The target is heat shock protein Hsp20 from Desulfobulbaceae.

Target sequence: MDERSKRILLEKGMNRMARELGRRGINPMAGAWSVPTDIFETDQEFVVCLELAGVDPTAIQVIAEETRLTVSGERKYNFPAEVRRVHQLEIERGHFEKRISLPWPIDVAAAGTEFRQGFLVITMPKQRRRVTIPVSAG

Starting nanobody, numbered sequentially: DVQLQASGGGSVQAGGSLRLSCVASQNITDFLILGWYRQVPGSQRERVALIVLGFNIYAGSVEGRFTISRDNAKNSIYLQMNNLKPEDSAVYYCRAALAKSYWGQGTQVTVSS

Here is the predicted structure of the unmutated complex.
Amino acid sequence: MDERSKRILLEKGMNRMARELGRRGINPMAGAWSVPTDIFETDQEFVVCLELAGVDPTAIQVIAEETRLTVSGERKYNFPAEVRRVHQLEIERGHFEKRISLPWPIDVAAAGTEFRQGFLVITMPKQRRRVTIPVSAG
Amino acid sequence: DVQLQASGGGSVQAGGSLRLSCVASQNITDFLILGWYRQVPGSQRERVALIVLGFNIYAGSVEGRFTISRDNAKNSIYLQMNNLKPEDSAVYYCRAALAKSYWGQGTQVTVSS
């Protein structure tokens, strides 16, 4: 049994204990947590804002493709070694991978990012395609 | 409905500085994106610096030299341009956007060698 599987089993046991105290337990994840994400669109770009408090920004991977954005990394699990009792566990930790499909192609070379105060903001300009369509007279 | 008035352009020697200003006709906190773009004749308008959800994002060619800022009380957006280069010469346009974009009329920046 790998270390992640052992951690998941421990978290499920702790979830049962939290319910005995009248409190909602943790949501057991199959190895990934769901990053809270806002997605905005203007006439010229998409803007994606991800809540990643506690994540090291140098360890975040952002992969932009023509119609897809993938953001991945890990929010480390720092469980105190001498916890006497758990009363509530709701903060998701571990590996994350957010995949976003975009309805319009983006200019990946013009994308910009900024990480501050636990938020990652990504701007992705829409591709501009400008072609002259010949008018044919039959 | 939203009007943007850009000012502060001019002529300067390479290595010099200019500060652009853009005044909006309504509260700039209403917009998702505030920013500056520039255009050289015959080319597409290019992004220079943006404030997006309170985050500053810069084109690589100006990072470290240009600083975008805002003054909400004055409904104004600024671009401080330092260590200017001849390739920075362009018409600079301010932008405010939510679903659609509103543009200033432009202010000319000319940098001599």

All structures and binding outcomes here are computed predictions, not laboratory measurements.

## Mutant 1: L32G and L53I

Q: In the binder, L32 of CDR1 rests against target F40, and L53 of CDR2 against target F40 and C49. What happens with L32G and L53I?

A: The modelled interaction gets weaker, so the starting design remains the parent, the best design so far. No reliable bound structure emerges. Glycine removes a side chain and isoleucine branches closer to the backbone, so either could disturb the hydrophobic cover over F40.

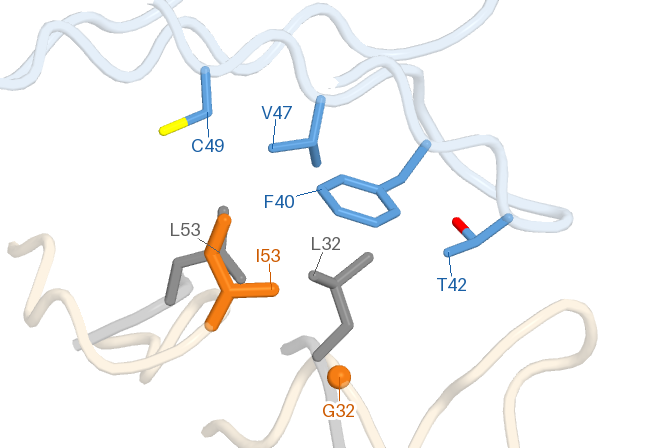
L53I and L32G near target F40, T42, V47 and C49, with old side chains gray, new ones orange and target residues blue. Each close-up shows one of several predicted models, with close polar atoms joined by dashes; the text counts only contacts that most of the models share.

## Mutant 2: I57M and L98V

Q: Binder I57 in CDR2 lies on the target's strands at G112, T113 and T123, while L98 in CDR3 grazes target E41 and T42. What do I57M and L98V do?

A: They strengthen the modelled interaction, and this mutant becomes the parent. M57 keeps the old contacts and adds target E114, while V98 stays peripheral. Binder L53 also picks up target V47, though binder G54 loses its backbone hydrogen bond to target R116. Methionine's longer, flexible chain may suit the strand surface, but the replacements are not tested separately.

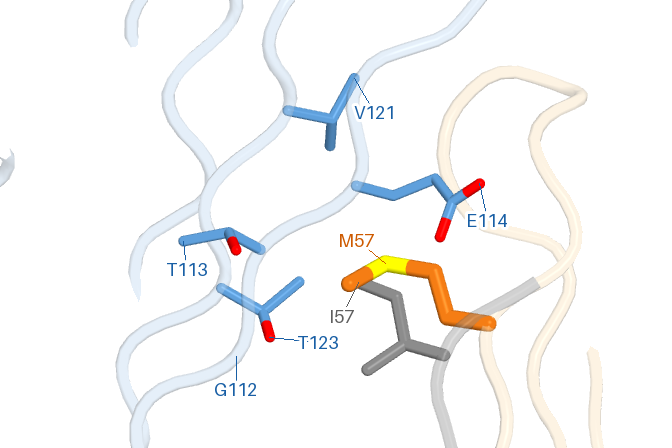
I57M beside target G112, T113, E114, V121 and T123.

## Mutant 3: V98H and S101K

Q: In CDR3, V98 brushes target E41 and T42, and S101 hydrogen-bonds to target D43 through both backbone and side chain. How do V98H and S101K fare?

A: The modelled interaction becomes far weaker, and the parent stays. The mutant cannot be placed with confidence. Although lysine complements the charge of D43, it probably cannot reproduce serine's short hydrogen bond. The bulkier histidine may also contribute.

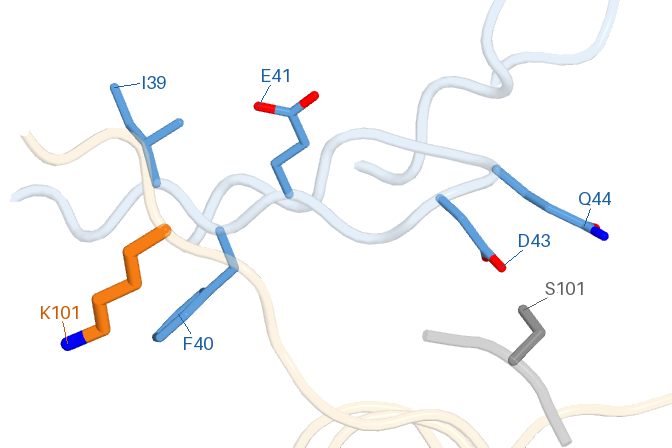
S101K laid onto the parent's pose, with target I39, F40, E41, D43 and Q44.

## Mutant 4: F55I and V98N

Q: F55 in CDR2 leans on target R116, F119 and V121, while binder V98 has only glancing contact with target E41 and T42. What follows from F55I and V98N?

A: The modelled interaction gets stronger, and both replacements are carried forward. I55 retains R116 and V121 and trades F119 for target E114. N98 lightly touches target E41, T42 and D43, and binder R95 loses a hydrogen bond to T42. Asparagine may suit these polar surroundings better than valine, but the contacts do not clearly explain the gain.

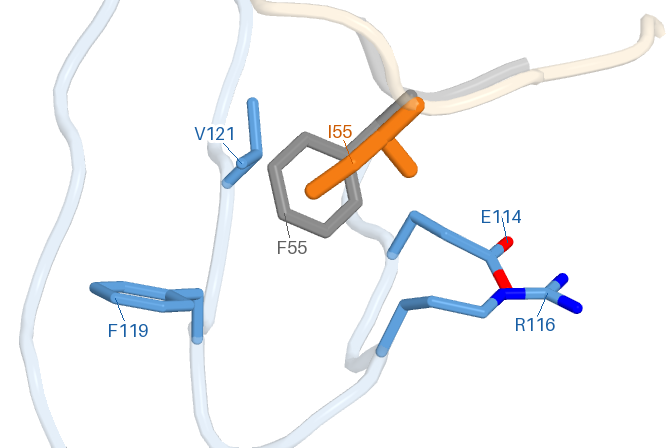
F55I among target E114, R116, F119 and V121.

## Mutant 5: I55L and R95Y

Q: Binder I55 contacts target E114, R116 and V121. R95 in CDR3 forms salt bridges with target D43 and E45 and lies against target Q44. What is the effect of I55L with R95Y?

A: The result is a far weaker modelled interaction, and neither replacement is kept. L55 loses E114, and Y95 only skims Q44 and E45. New contacts from binder I33 to target V47 and binder A97 to target T42 do not compensate. Loss of the salt bridges is the likeliest cause, since neutral tyrosine cannot balance this acidic patch.

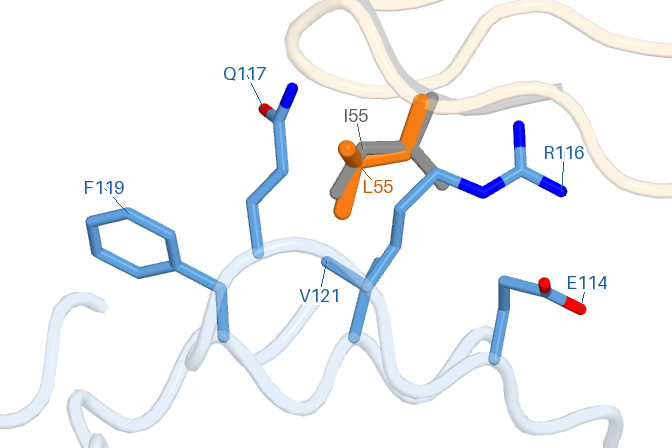
I55L with target E114, R116, Q117, F119 and V121.

## Mutant 6: L50P and A99Y

Q: L50 in CDR2 makes no lasting contact with the target, and A99 in CDR3 shares a backbone-to-backbone hydrogen bond with target D43. What comes of L50P and A99Y?

A: The modelled interaction grows stronger, making this the new parent. Y99 keeps the backbone bond and also lies against target E41, T42 and D43, while P50 still has no steady partner. Binder M57 gains target V121, binder R95 regains its bond to T42, and binder L32 loses a contact with target V47. The broad tyrosine ring plausibly helps by covering more surface, though proline could also help by shaping CDR2.

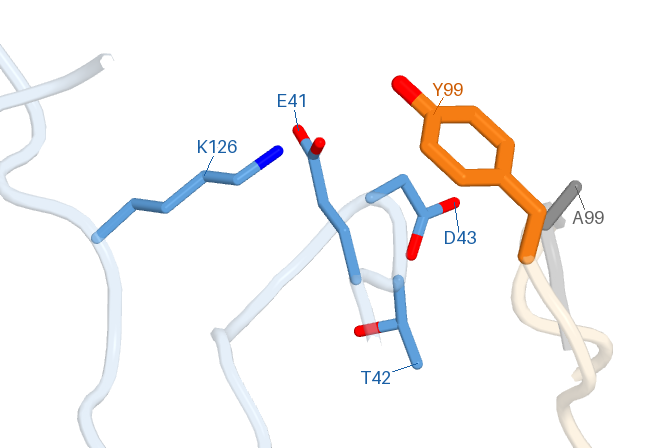
A99Y next to target E41, T42, D43 and K126.

## Mutant 7: R95M and S101I

Q: Binder R95 engages the target from T42 to E45, including its salt bridges, and binder S101 hydrogen-bonds to target D43. How does the complex respond to R95M and S101I?

A: Its modelled interaction weakens sharply, so the parent is retained. No dependable pose is found. Both new side chains are nonpolar, which probably leaves the target's carboxylates without their charged and hydrogen-bonding partners.

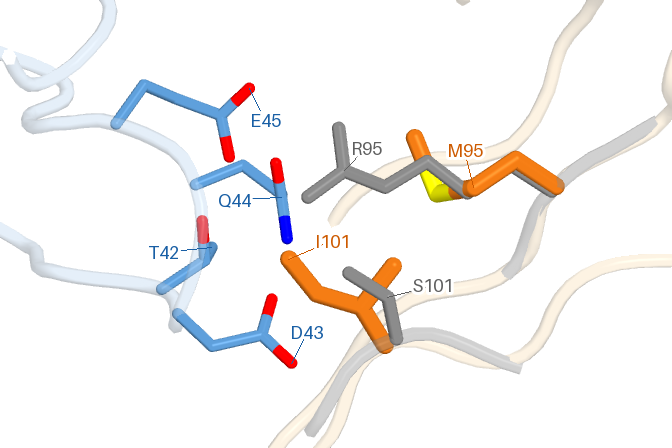
S101I and R95M overlaid on the parent's pose, with target T42, D43, Q44 and E45.

## Mutant 8: I33K and K100Y

Q: I33 in CDR1 sits against target E45, and K100 in CDR3 just reaches target D43. What do I33K and K100Y bring?

A: They make the modelled interaction much weaker and are dropped. The bound arrangement is uncertain. Lysine at 33 might crowd binder R95, which already pairs with E45, while K100Y removes a positive charge near the acidic loop. Either could be responsible.

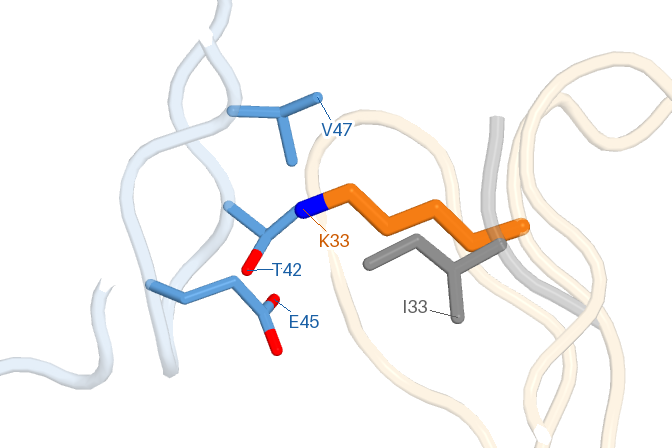
I33K placed on the parent's pose, near target T42, E45 and V47.

## Mutant 9: L53F and R95H

Q: Binder L53 touches target F40 and C49, while binder R95 bonds to target T42, D43 and E45 and rests on target Q44. What happens with L53F and R95H?

A: The modelled interaction is far weaker, leaving the parent in place. Without a trustworthy pose, the new contacts are unknown. Histidine is shorter than arginine and mostly uncharged, so it probably cannot sustain the salt bridges. Phenylalanine may also be too large for the space beside F40.

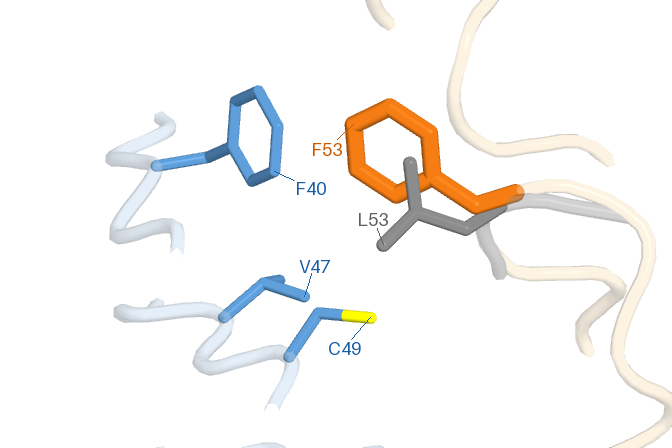
L53F laid onto the parent's pose, with target F40, V47 and C49.

## Mutant 10: I55F and Y99S

Q: In the current parent, I55 meets target E114 and R116, and Y99 covers target E41, T42 and D43. How does the reversion I55F do alongside Y99S?

A: The modelled interaction gets weaker, and the parent is unchanged. F55 adds target F119 and V121, and binder L53 adds target V47, but S99 keeps only the backbone bond to D43. Losing the tyrosine ring may outweigh the added contacts, or phenylalanine may simply fit less well than isoleucine.

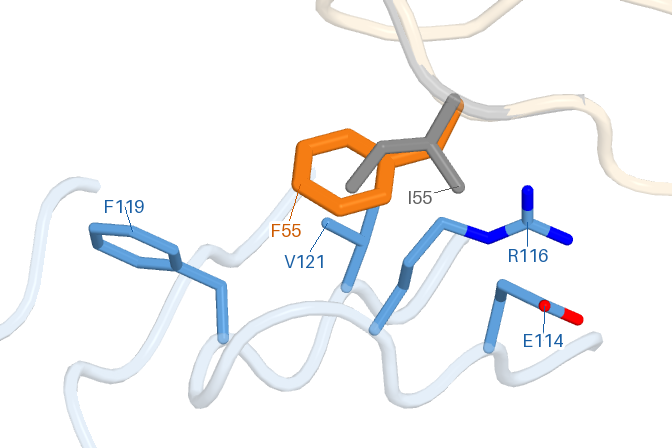
I55F beside target E114, R116, F119 and V121.

## Mutant 11: V52A and S101E

Q: V52 in CDR2 nestles against target V47 and T123, and binder S101 hydrogen-bonds to target D43. What results from V52A and S101E?

A: A much weaker modelled interaction results, and both replacements are discarded. The prediction gives no convincing placement. Alanine likely leaves a gap over the strands, and glutamate would bring a negative charge up against D43.

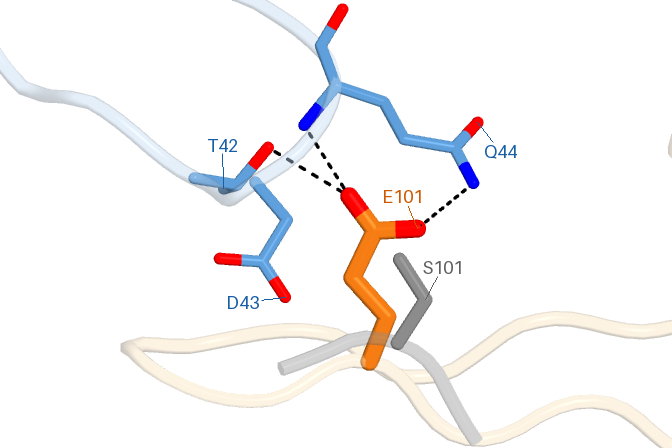
S101E with target T42, D43 and Q44.

## Mutant 12: L32K and I33R

Q: The CDR1 neighbours L32 and I33 contact target F40 and E45, respectively. What is the outcome of L32K with I33R?

A: The modelled interaction weakens greatly, so the parent stands. How this mutant would sit is unresolved. Despite the acidic target residues nearby, these positions may need compact hydrophobic side chains, and adjacent positive charges could be costly to bury.

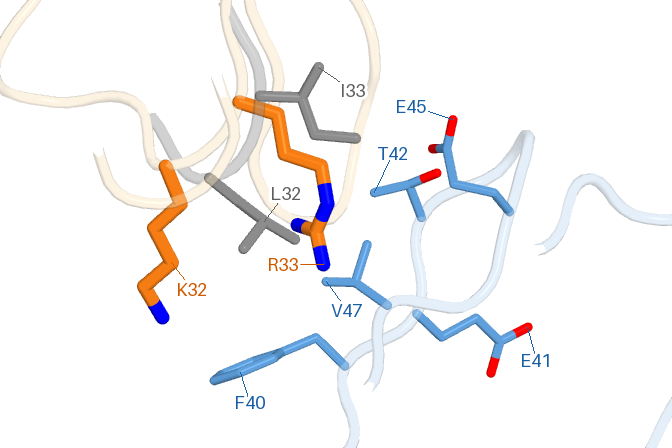
I33R and L32K overlaid on the parent's pose, with target F40, E41, T42, E45 and V47.

## Mutant 13: I33L and Y99V

Q: Binder I33 presses on target E45, and binder Y99 on target E41, T42 and D43. What do I33L and Y99V change?

A: They weaken the modelled interaction and are not carried forward. L33 makes only faint contact with target T42, E45 and V47, and V99 retains just the backbone bond to D43. Both positions lose close packing, which suggests that shape matters here as well as hydrophobicity.

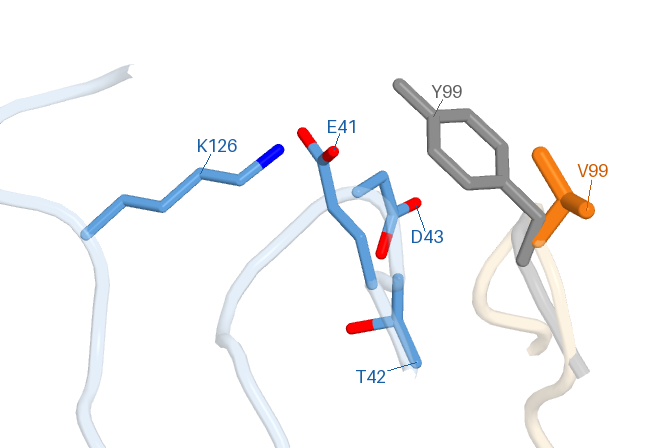
Y99V near target E41, T42, D43 and K126.

## Mutant 14: M57E and S101G

Q: Binder M57 spans target G112, T113, E114, V121 and T123, and binder S101 bonds to target D43. How do M57E and S101G turn out?

A: The modelled interaction gets far weaker, and the parent is kept. No reliable complex is predicted. Glutamate would put a negative charge on a partly nonpolar surface beside E114. Glycine removes the hydroxyl that bonds to D43 and may also loosen CDR3.

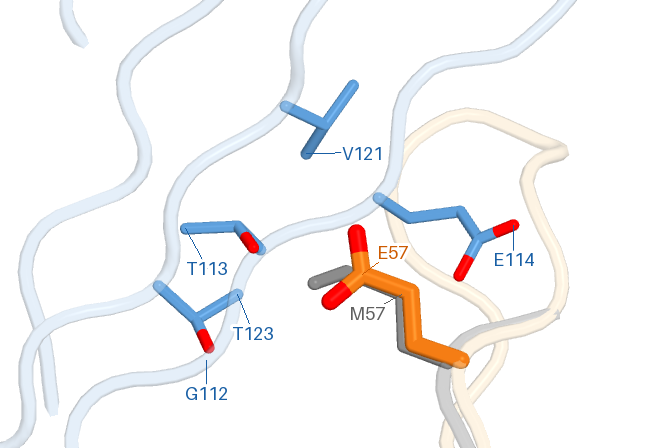
M57E placed on the parent's pose, with target G112, T113, E114, V121 and T123.

## Mutant 15: M57L and Y99L

Q: Binder M57 reaches from target G112, T113 and E114 across to V121 and T123, while binder Y99 lies along target E41 to D43. What about M57L with Y99L?

A: This pair gives a weaker modelled interaction and is set aside. L57 holds E114, V121 and T123 but loses G112 and T113, and L99 keeps only the backbone bond to D43. Leucine seems to match neither methionine's reach nor tyrosine's flat surface, though each replacement's share of the loss is unknown.

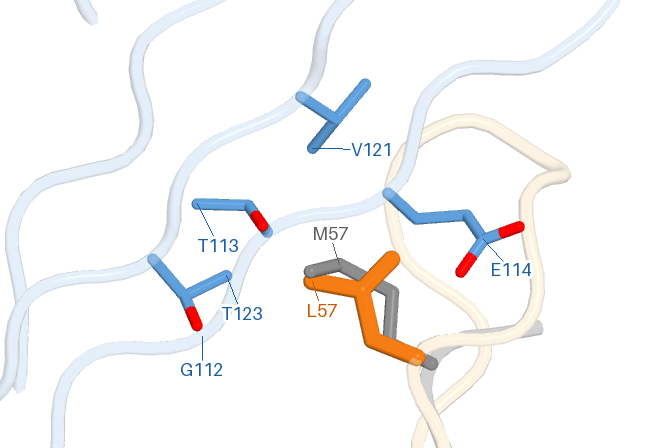
M57L beside target G112, T113, E114, V121 and T123.

## The resulting design

Mutant 6 is the best overall, with a confidently predicted interface and a far stronger modelled interaction than the starting design. It carries L50P, F55I, I57M, L98N and A99Y.

Final sequence: DVQLQASGGGSVQAGGSLRLSCVASQNITDFLILGWYRQVPGSQRERVAPIVLGINMYAGSVEGRFTISRDNAKNSIYLQMNNLKPEDSAVYYCRAANYKSYWGQGTQVTVSS

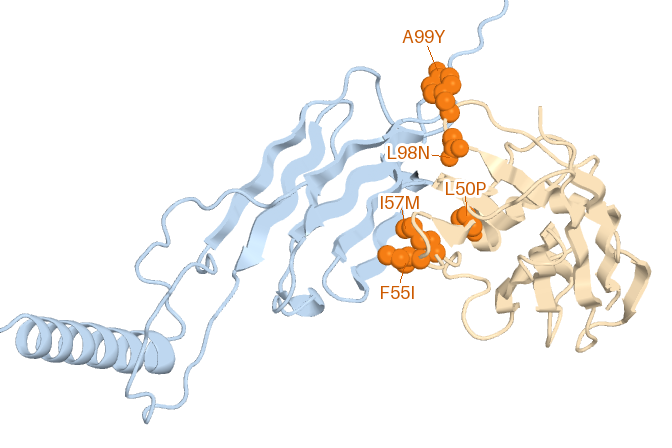
The final complex, with the target pale blue, the binder pale orange and side chains that differ from the start as orange spheres.

## What this target wants from a binder

At the target's acidic stretch from E41 to E45, the predictions favor a CDR3 with arginine at 95 for salt bridges, serine at 101 for hydrogen bonds, and tyrosine at 99 to add packing to a backbone bond.

On the target's strands, they favor hydrophobic side chains of fitting shape: binder L32 and L53 on target F40, I33 on target E45, V52 on target V47 and T123, I55 on target E114 and R116, and a long, flexible M57 across target G112 to E114, V121 and T123. Binder P50 and N98 accompany gains but make little or no direct contact.

Because every mutant pairs two replacements, these preferences are inferences. The predictions argue against giving up binder R95 or S101, putting a smaller side chain in place of Y99, trimming positions 32 or 52, or introducing charge at 32, 33 or 57. Even beside the acidic patch, they favor the well-placed arginine over added positive charge.